Substitutions in a minibinder against a PqqD family protein

The target is a PqqD family protein from Bacillota.

Target sequence: MTKKDKAIQELCDSLGGDYKVQDIDLETCIYRDFGNGFDVEISGVYTTSQKKATIYLWCVGEGHYFQIVRIANGVARDEIGKVVEELFAYSEELIAQGYDSYEKVLAFLRQQREKKGRGVIAG

Starting binder sequence: QSYFQFAYEIINRRFPNNPGAPEVEEALRAFRRRLSHLGVKSPEEFERLLAEFEAELREIAEELRQ

Predicted starting complex, target first:
Amino acid sequence: MTKKDKAIQELCDSLGGDYKVQDIDLETCIYRDFGNGFDVEISGVYTTSQKKATIYLWCVGEGHYFQIVRIANGVARDEIGKVVEELFAYSEELIAQGYDSYEKVLAFLRQQREKKGRGVIAG
Amino acid sequence: QSYFQFAYEIINRRFPNNPGAPEVEEALRAFRRRLSHLGVKSPEEFERLLAEFEAELREIAEELRQ
Repeated sequence: MTKKDKAIQELCDSLGGDYKVQDIDLETCIYRDFGNGFDVEISGVYTTSQKKATIYLWCVGEGHYFQIVRIANGVARDEIGKVVEELFAYSEELIAQGYDSYEKVLAFLRQQREKKGRGVIAG
Repeated sequence: QSYFQFAYEIINRRFPNNPGAPEVEEALRAFRRRLSHLGVKSPEEFERLLAEFEAELREIAEELRQ
């Protein structure tokens, strides 16, 4: 077991029992399933340094389809828990607005991209 | 399992670092995550998955040009 293995496991333990260390995309990261069709991936934490994390909010579809919904960059180690709770709240907000399936979340994301791509910034 | 490492190597060589657009990086990360769960068992299965992914990248590229 390397120093990096101990470091990431200690961070994971400090976040709570719902978090687990897992290899995703050939990267060792920390993962938490929200149980509502969304999960988070905490990346950039397989290190002994105080490097800031990147946190991905994912939507999970049948057949192992995955879609990034939101990214939080530059998250300090002591802020990870708070940011994860904010992402959970956002996922619950999307569900409450009716985006309660993978396909609906994809449609939402396409809609947001079209607005940006068409210069929807009206002033 | 044996196809996961092979598939990942091909993806990295075909779509090297610094592809430019964040949307492409996000799609690549999603595809890699999908492959990690599927446990691709044959070359034919991998080619089909890769073709599907390449079609997605083409759509993303067209959206970015508009």

All structures and binding effects here are model predictions, and experiments might show otherwise.

Variant 1. Binder Arg29 to Leu with Arg65 to Ser gives, by the model's reckoning, about as good a binder as the starting design, which remains the reference. In helix 2, Arg29 forms salt bridges with target Glu27 and Glu41, hydrogen-bonds to Ser43 and lies against Tyr56, Trp58 and Ile68. Leucine keeps only the contacts with Tyr56 and Ile68, while Ser65 in helix 3 grazes target Arg118. The contacts do not explain why the loss is tolerated.

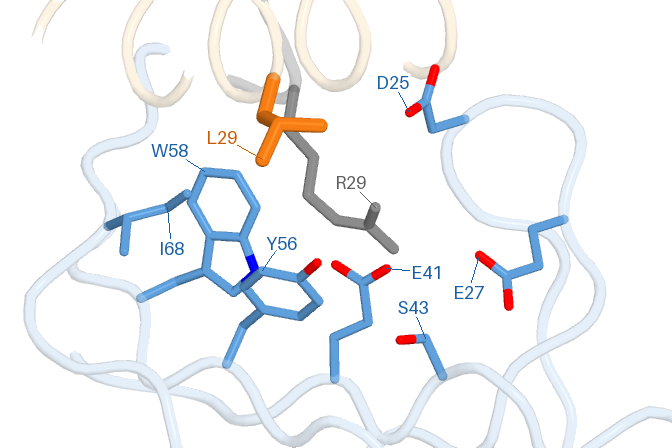
Arg29 to Leu near target Glu27, Glu41 and Tyr56, with the old side chain gray, the new one orange and target residues blue. Each close-up shows one of several predicted models, with close polar atoms joined by dashes; the text goes by what most predictions agree on, which may be fewer bonds.

Variant 2. The Phe4 to Trp, Arg29 to Pro variant shows far poorer predicted binding, with no reliable placement on the target. In the reference, Phe4 of helix 1 rests on target Leu26. Proline lacks arginine's charge and may distort helix 2, although the bulkier tryptophan could also contribute.

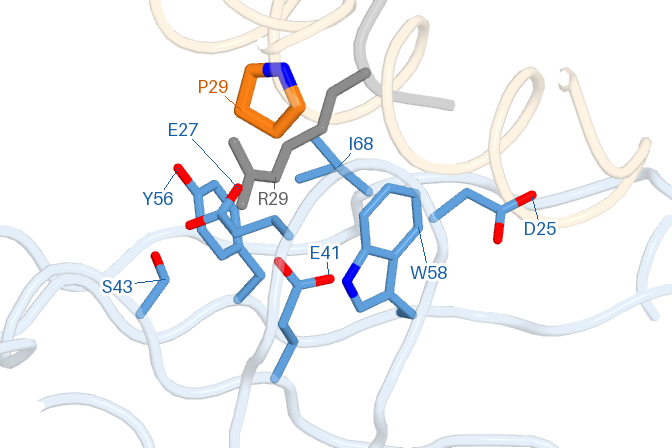
Arg29 to Pro, with target Glu27, Glu41, Tyr56 and Trp58.

Variant 3. For Phe4 to His with Glu26 to Trp, computed binding is roughly steady. Position 4 lets go of target Leu26, while Trp26 in helix 2 keeps the glutamate's contacts with target Ile68 and Ile71 and adds Val69. The binder shifts, and its Arg29 and His37 gain hydrogen bonds to target Tyr56 and His64, respectively. Gains and losses may cancel.

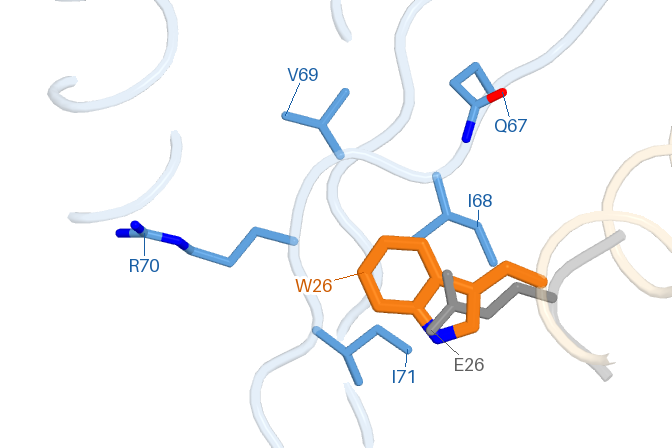
Glu26 to Trp beside target Ile68, Val69 and Ile71.

Variant 4. The binder is altered by Arg29 to Lys and Arg33 to Lys. Its predicted grip is thereby greatly loosened, and no dependable complex emerges. In the reference, Arg33 of helix 2 pairs with target Asp39 and lies against Trp58 and Phe66. Since lysine preserves charge, arginine's reach or its flat, hydrogen-bonding guanidinium group probably matters at one or both positions.

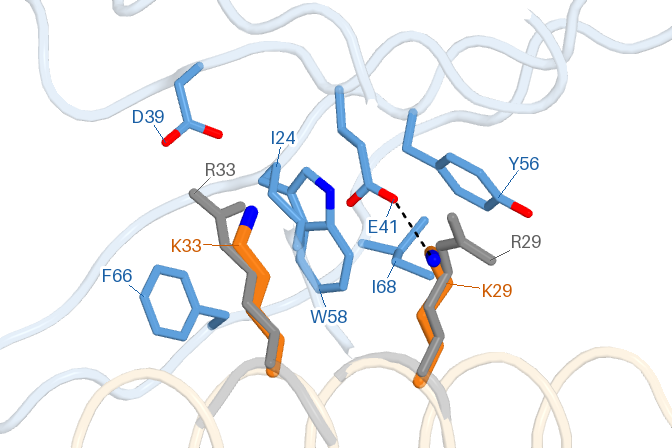
Arg29 to Lys and Arg33 to Lys, with target Asp39, Glu41, Trp58 and Phe66.

Variant 5. Glu63 to Asp, set against the reference, is predicted to be about equivalent. The shorter acid in helix 3 keeps the salt bridge to target Arg113 and adds another to Arg110, but comes close to target Glu114. Repulsion there may offset the new pairing and the hydrogen bonds gained by binder Arg29 and His37.

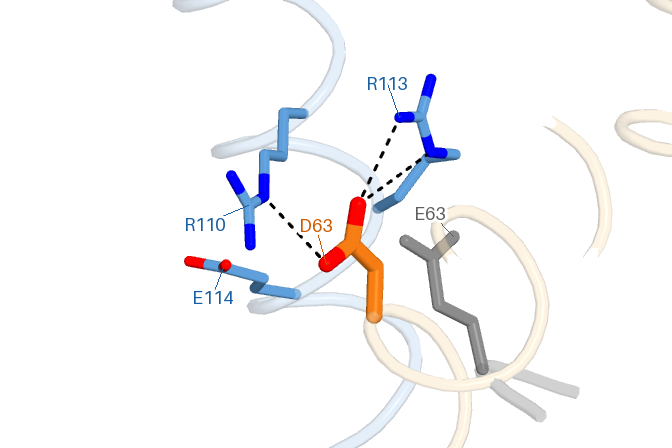
Glu63 to Asp among target Arg110, Arg113 and Glu114.

Variant 6. With Arg29 to Met and Arg33 to Lys, the binder is expected to hold the target far less firmly. Its position becomes uncertain, so the new contacts are unknown. Methionine cannot form salt bridges, but neither can the leucine tolerated in variant 1. Suspicion therefore falls on Lys33, although its effect is not isolated.

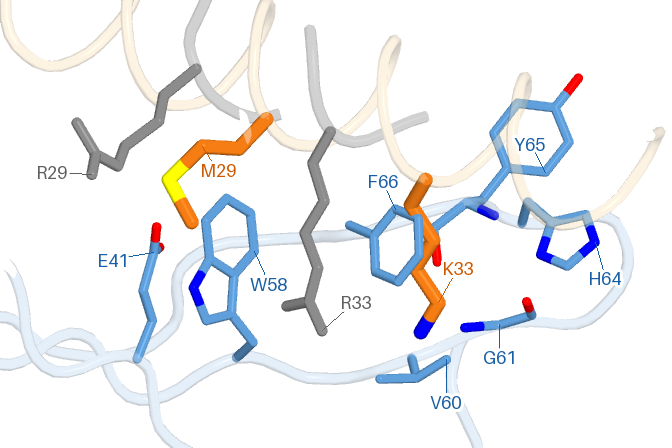
Arg29 to Met and Arg33 to Lys, laid onto the reference pose near target Glu41, Trp58 and Phe66.

Variant 7. Arg33 to Met with Arg34 to Ser makes, in the model's estimate, a far weaker binder than the reference, with no settled binding mode. Arg34 in helix 2 normally hydrogen-bonds to the backbone of target Gly63 and His64 and to Tyr65, while lying along His64, Tyr65 and Phe66. Serine is probably too short to do this, and Met33 cannot form a salt bridge with target Asp39. Either loss could be responsible.

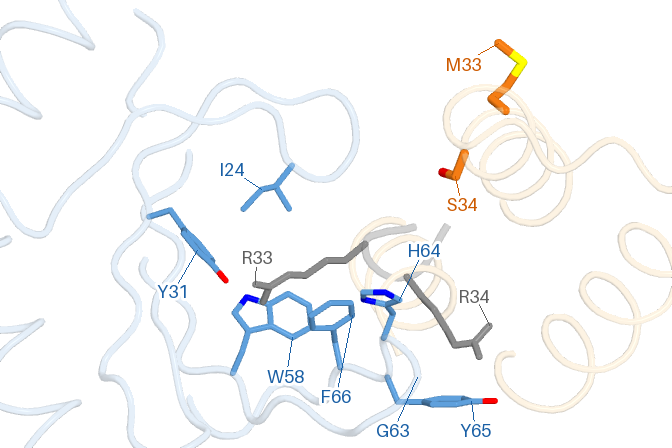
Arg33 to Met and Arg34 to Ser, laid onto the reference pose near target Trp58, His64, Tyr65 and Phe66.

Variant 8. The Glu52 to Lys variant shows much poorer computed binding and cannot be placed with confidence. Glu52 in helix 3 rests against target Tyr65 and hydrogen-bonds to it. Lysine cannot accept a hydrogen bond from the tyrosine hydroxyl, and it may also repel binder Arg34, which engages the same tyrosine.

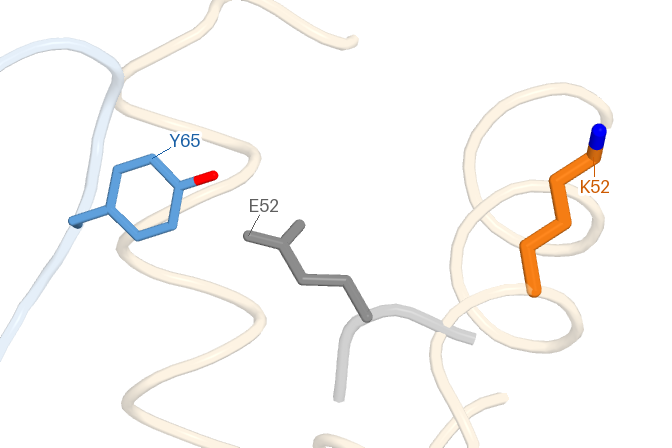
Glu52 to Lys, laid onto the reference pose beside target Tyr65.

Variant 9. For Glu26 to Arg, predicted binding is essentially steady. Both side chains lie against target Ile68 and Ile71, suggesting that this nonpolar patch is indifferent to the charge at their tips. New salt bridges, from binder Glu23 to target Lys116 and from binder Arg29 to target Asp25, bring no evident benefit.

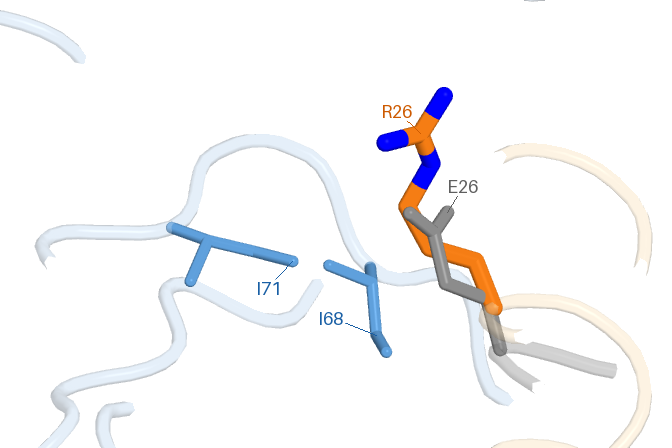
Glu26 to Arg beside target Ile68 and Ile71.

Variant 10. The binder receives Arg33 to Gln and Glu63 to Asp. Its modelled grip is greatly loosened, leaving no trustworthy pose. Asp63 alone is tolerated in variant 5, so Gln33 is the likely cause. A shorter, neutral amide cannot reproduce the salt bridge to target Asp39 and may cover Trp58 and Phe66 less well.

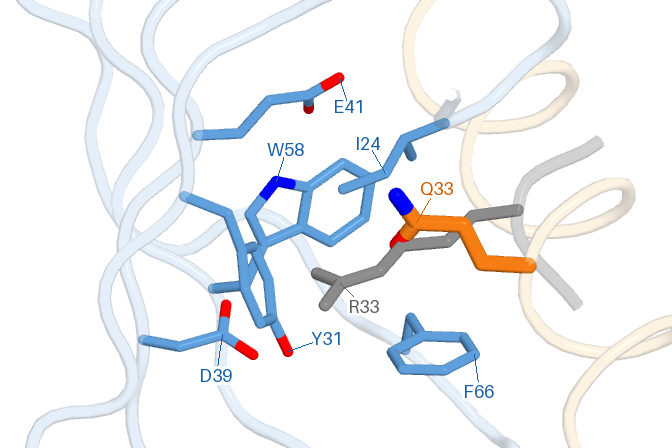
Arg33 to Gln, laid onto the reference pose near target Asp39, Trp58 and Phe66.

Variant 11. Ile10 to Arg, compared with the reference, is predicted to bind more strongly and becomes the new reference. Neither residue at this helix 1 position makes lasting contact with the target. Elsewhere, binder Ser2 gains a hydrogen bond to target Asp25, binder Arg32 a salt bridge to target Glu27, and binder Ser36 a contact with target Ile24. The benefit appears indirect, perhaps through a small adjustment of the helices.

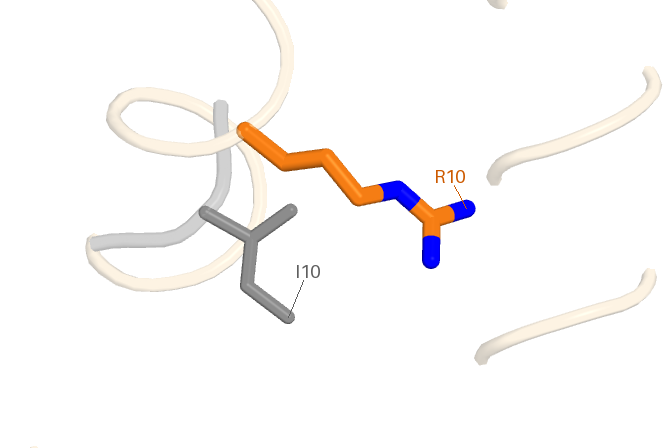
Ile10 to Arg, with the old binder laid onto the new pose and no target residue near enough to draw.

Variant 12. With Glu23 to Gln and His37 to Tyr, both in helix 2, the binder is predicted to hold the target less firmly. Gln23 makes fuller contact with target Arg113. Tyr37 still lies against target His64 and Phe66 but lacks the histidine's hydrogen bond to His64, and the newly acquired bonds of binder Ser2 and Arg32 disappear, with Arg32 pairing instead with target Asp25. This rearrangement may explain the decline, but neither substitution can be singled out.

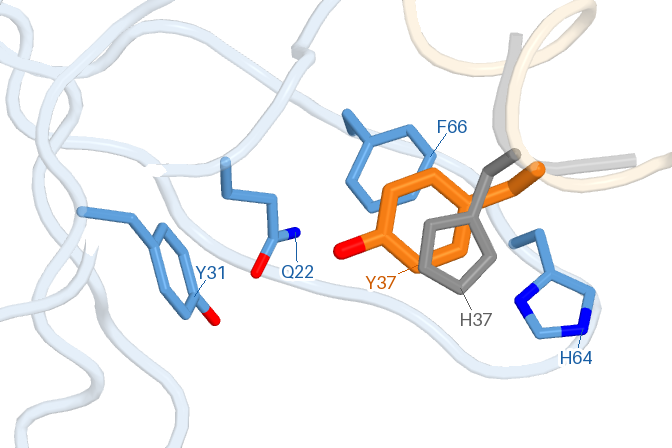
His37 to Tyr, with target Gln22, Tyr31, His64 and Phe66.

Variant 13. Arg29 to Lys gives, by the model's reckoning, a weaker binder than the reference. Lysine retains the salt bridge to target Glu41 and the contacts with Tyr56, Trp58 and Ile68, but loses Glu27 and Ser43. Its ammonium group apparently cannot serve as many polar partners as a guanidinium can.

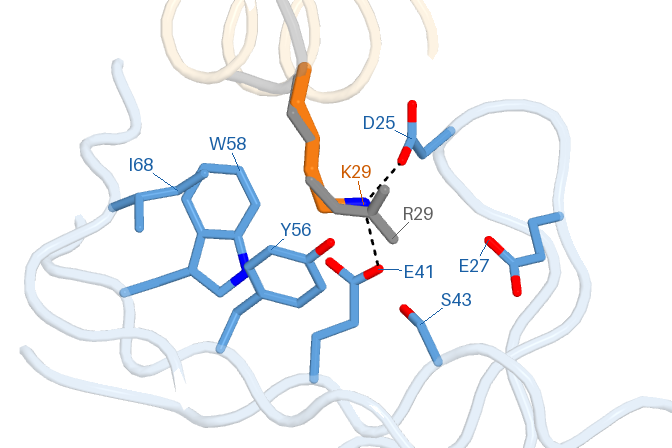
Arg29 to Lys, with target Glu27, Glu41, Ser43 and Trp58.

Variant 14. The Phe4 to Tyr, Arg29 to Leu variant shows poorer predicted binding. Tyr4 settles on target Leu26, which Phe4 now only brushes, but Leu29 keeps just Ile68 of the arginine's target partners. Binder Ser2 and Arg32 also lose their bonds to target Asp25 and Glu27. The contrast with variant 1 suggests that the cost of leucine depends on the surrounding sequence.

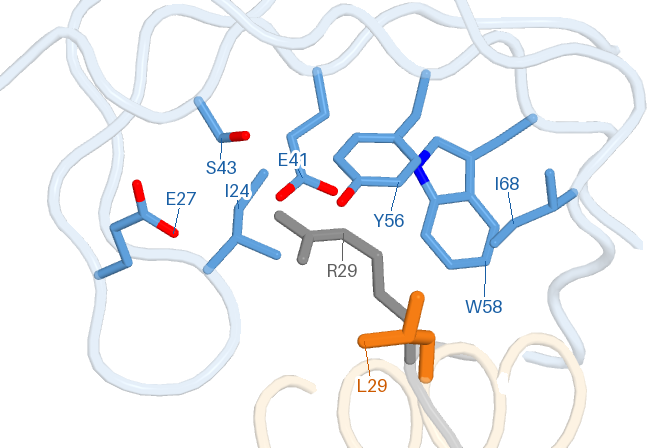
Arg29 to Leu, with target Glu27, Glu41, Tyr56 and Ile68.

Variant 15. For Ser2 to Asn, computed binding to the target is lower. Serine, in the binder's N-terminal loop, hydrogen-bonds to target Asp25, whereas asparagine hardly meets it. Binder Arg32 and Ser36 also lose contact with target Asp25 and Ile24, respectively. The small hydroxyl seems to fit here better than the longer amide.

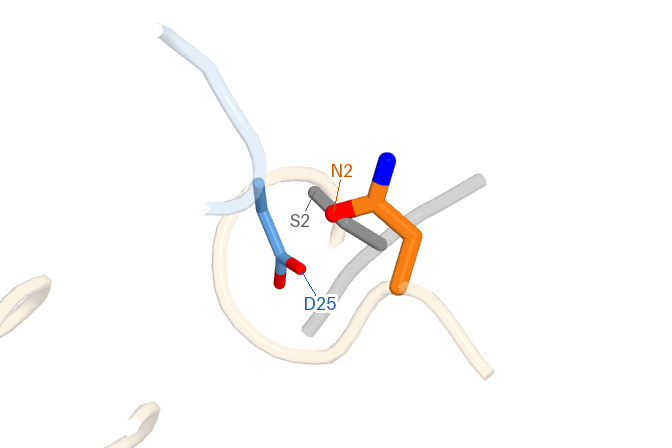
Ser2 to Asn beside target Asp25.

Variant 16. Helix 2 is altered by Val24 to Phe and His37 to Ala. The binder's predicted grip is thereby tightened, and both substitutions join Arg10 in the reference. Position 24 has no persistent target contact before or after. Ala37 stays against target His64 and Phe66 without the histidine's hydrogen bond, and binder Glu63 loses a salt bridge to target Arg110. These contacts do not explain the gain, which might reflect better internal packing by Phe24 or an easier fit for alanine.

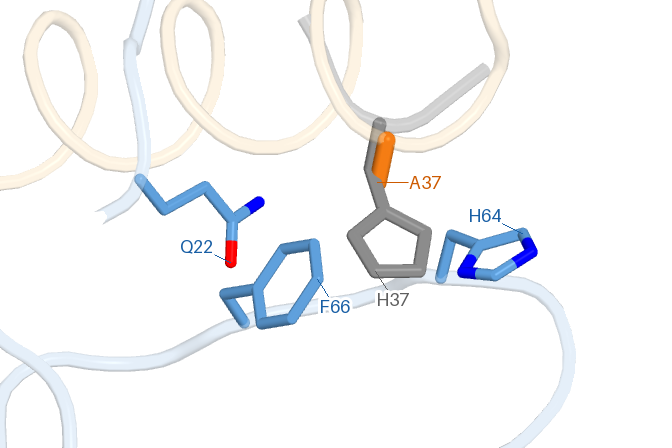
His37 to Ala, with target Gln22, His64 and Phe66.

Variant 17. Ser36 to Lys with Arg65 to Ser, set against the reference, is computed to be far weaker. Ser36 in helix 2 sits against target Ile24, whereas lysine only skims Ile24, Asp25 and Glu41. The binder shifts, and its Arg29 and Arg34 lose hydrogen bonds to target Ser43 and the His64 backbone, respectively. Position 65 stays clear of the target, so crowding by Lys36 is the likelier, though unproven, cause.

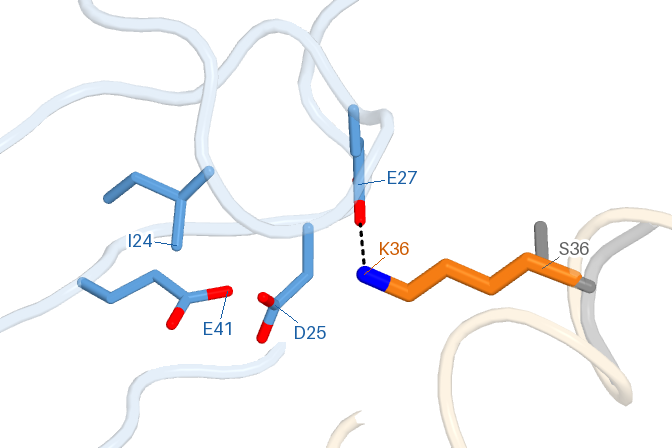
Ser36 to Lys near target Ile24, Asp25 and Glu41, with the old binder laid onto the new pose.

Variant 18. With Pro22 to Gln and Glu26 to Asn, both in helix 2, the binder is expected to hold the target about as firmly, and the reference stands. Asn26 keeps target Ile68 but loses Ile71, which Gln22, unlike the proline, lightly touches. Binder Glu59 gains a salt bridge to target Arg110, while binder Glu63 approaches the like-charged target Glu114. These changes may balance.

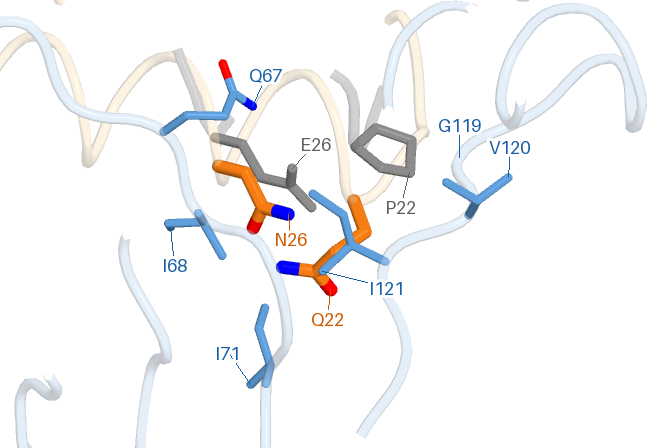
Pro22 to Gln and Glu26 to Asn, with target Gln67, Ile68 and Ile71.

The best design overall is variant 16, which carries Ile10 to Arg, Val24 to Phe and His37 to Ala. Its complex is modelled with confidence, and its predicted binding is far better than that of the starting design.

Final binder sequence: QSYFQFAYERINRRFPNNPGAPEFEEALRAFRRRLSALGVKSPEEFERLLAEFEAELREIAEELRQ

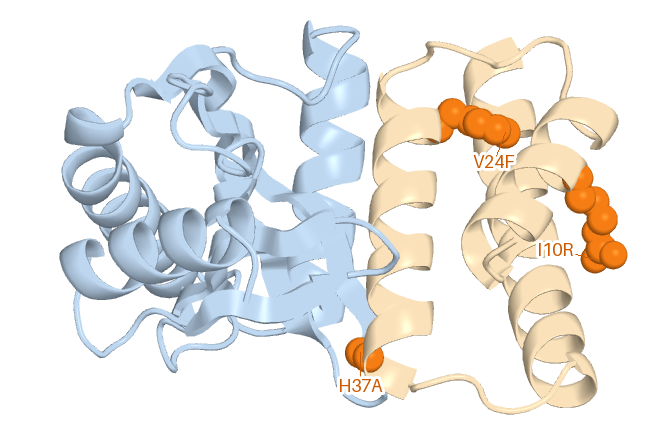
The final complex, with the target pale blue, the binder pale orange and side chains that differ from the start as orange spheres.

The predictions favor a binder whose helix 2 presents arginines to the target's mixed acidic and aromatic surface. Binder Arg29 engages target Glu27, Glu41 and Ser43, binder Arg33 pairs with target Asp39 beside Trp58 and Phe66, and binder Arg34 bonds to the target from Gly63 to Tyr65. Around them, the model prefers glutamate at position 52 for target Tyr65, a small hydroxyl at position 2 for target Asp25, and a small residue at position 36 against target Ile24. It also favors Arg10, away from the interface, and the combination of Phe24 with Ala37. Position 26 accepts varied side chains, and position 63 accepts either acid.

The predictions disfavor reversing the charge at position 52 and exchanging Arg29 for lysine or Ser2 for asparagine. Replacing Arg33 or Arg34, or introducing Pro29, Lys36 or Tyr37, also looks unfavorable, though each is seen only alongside another substitution. Extra salt bridges at the rim do not reliably improve computed binding.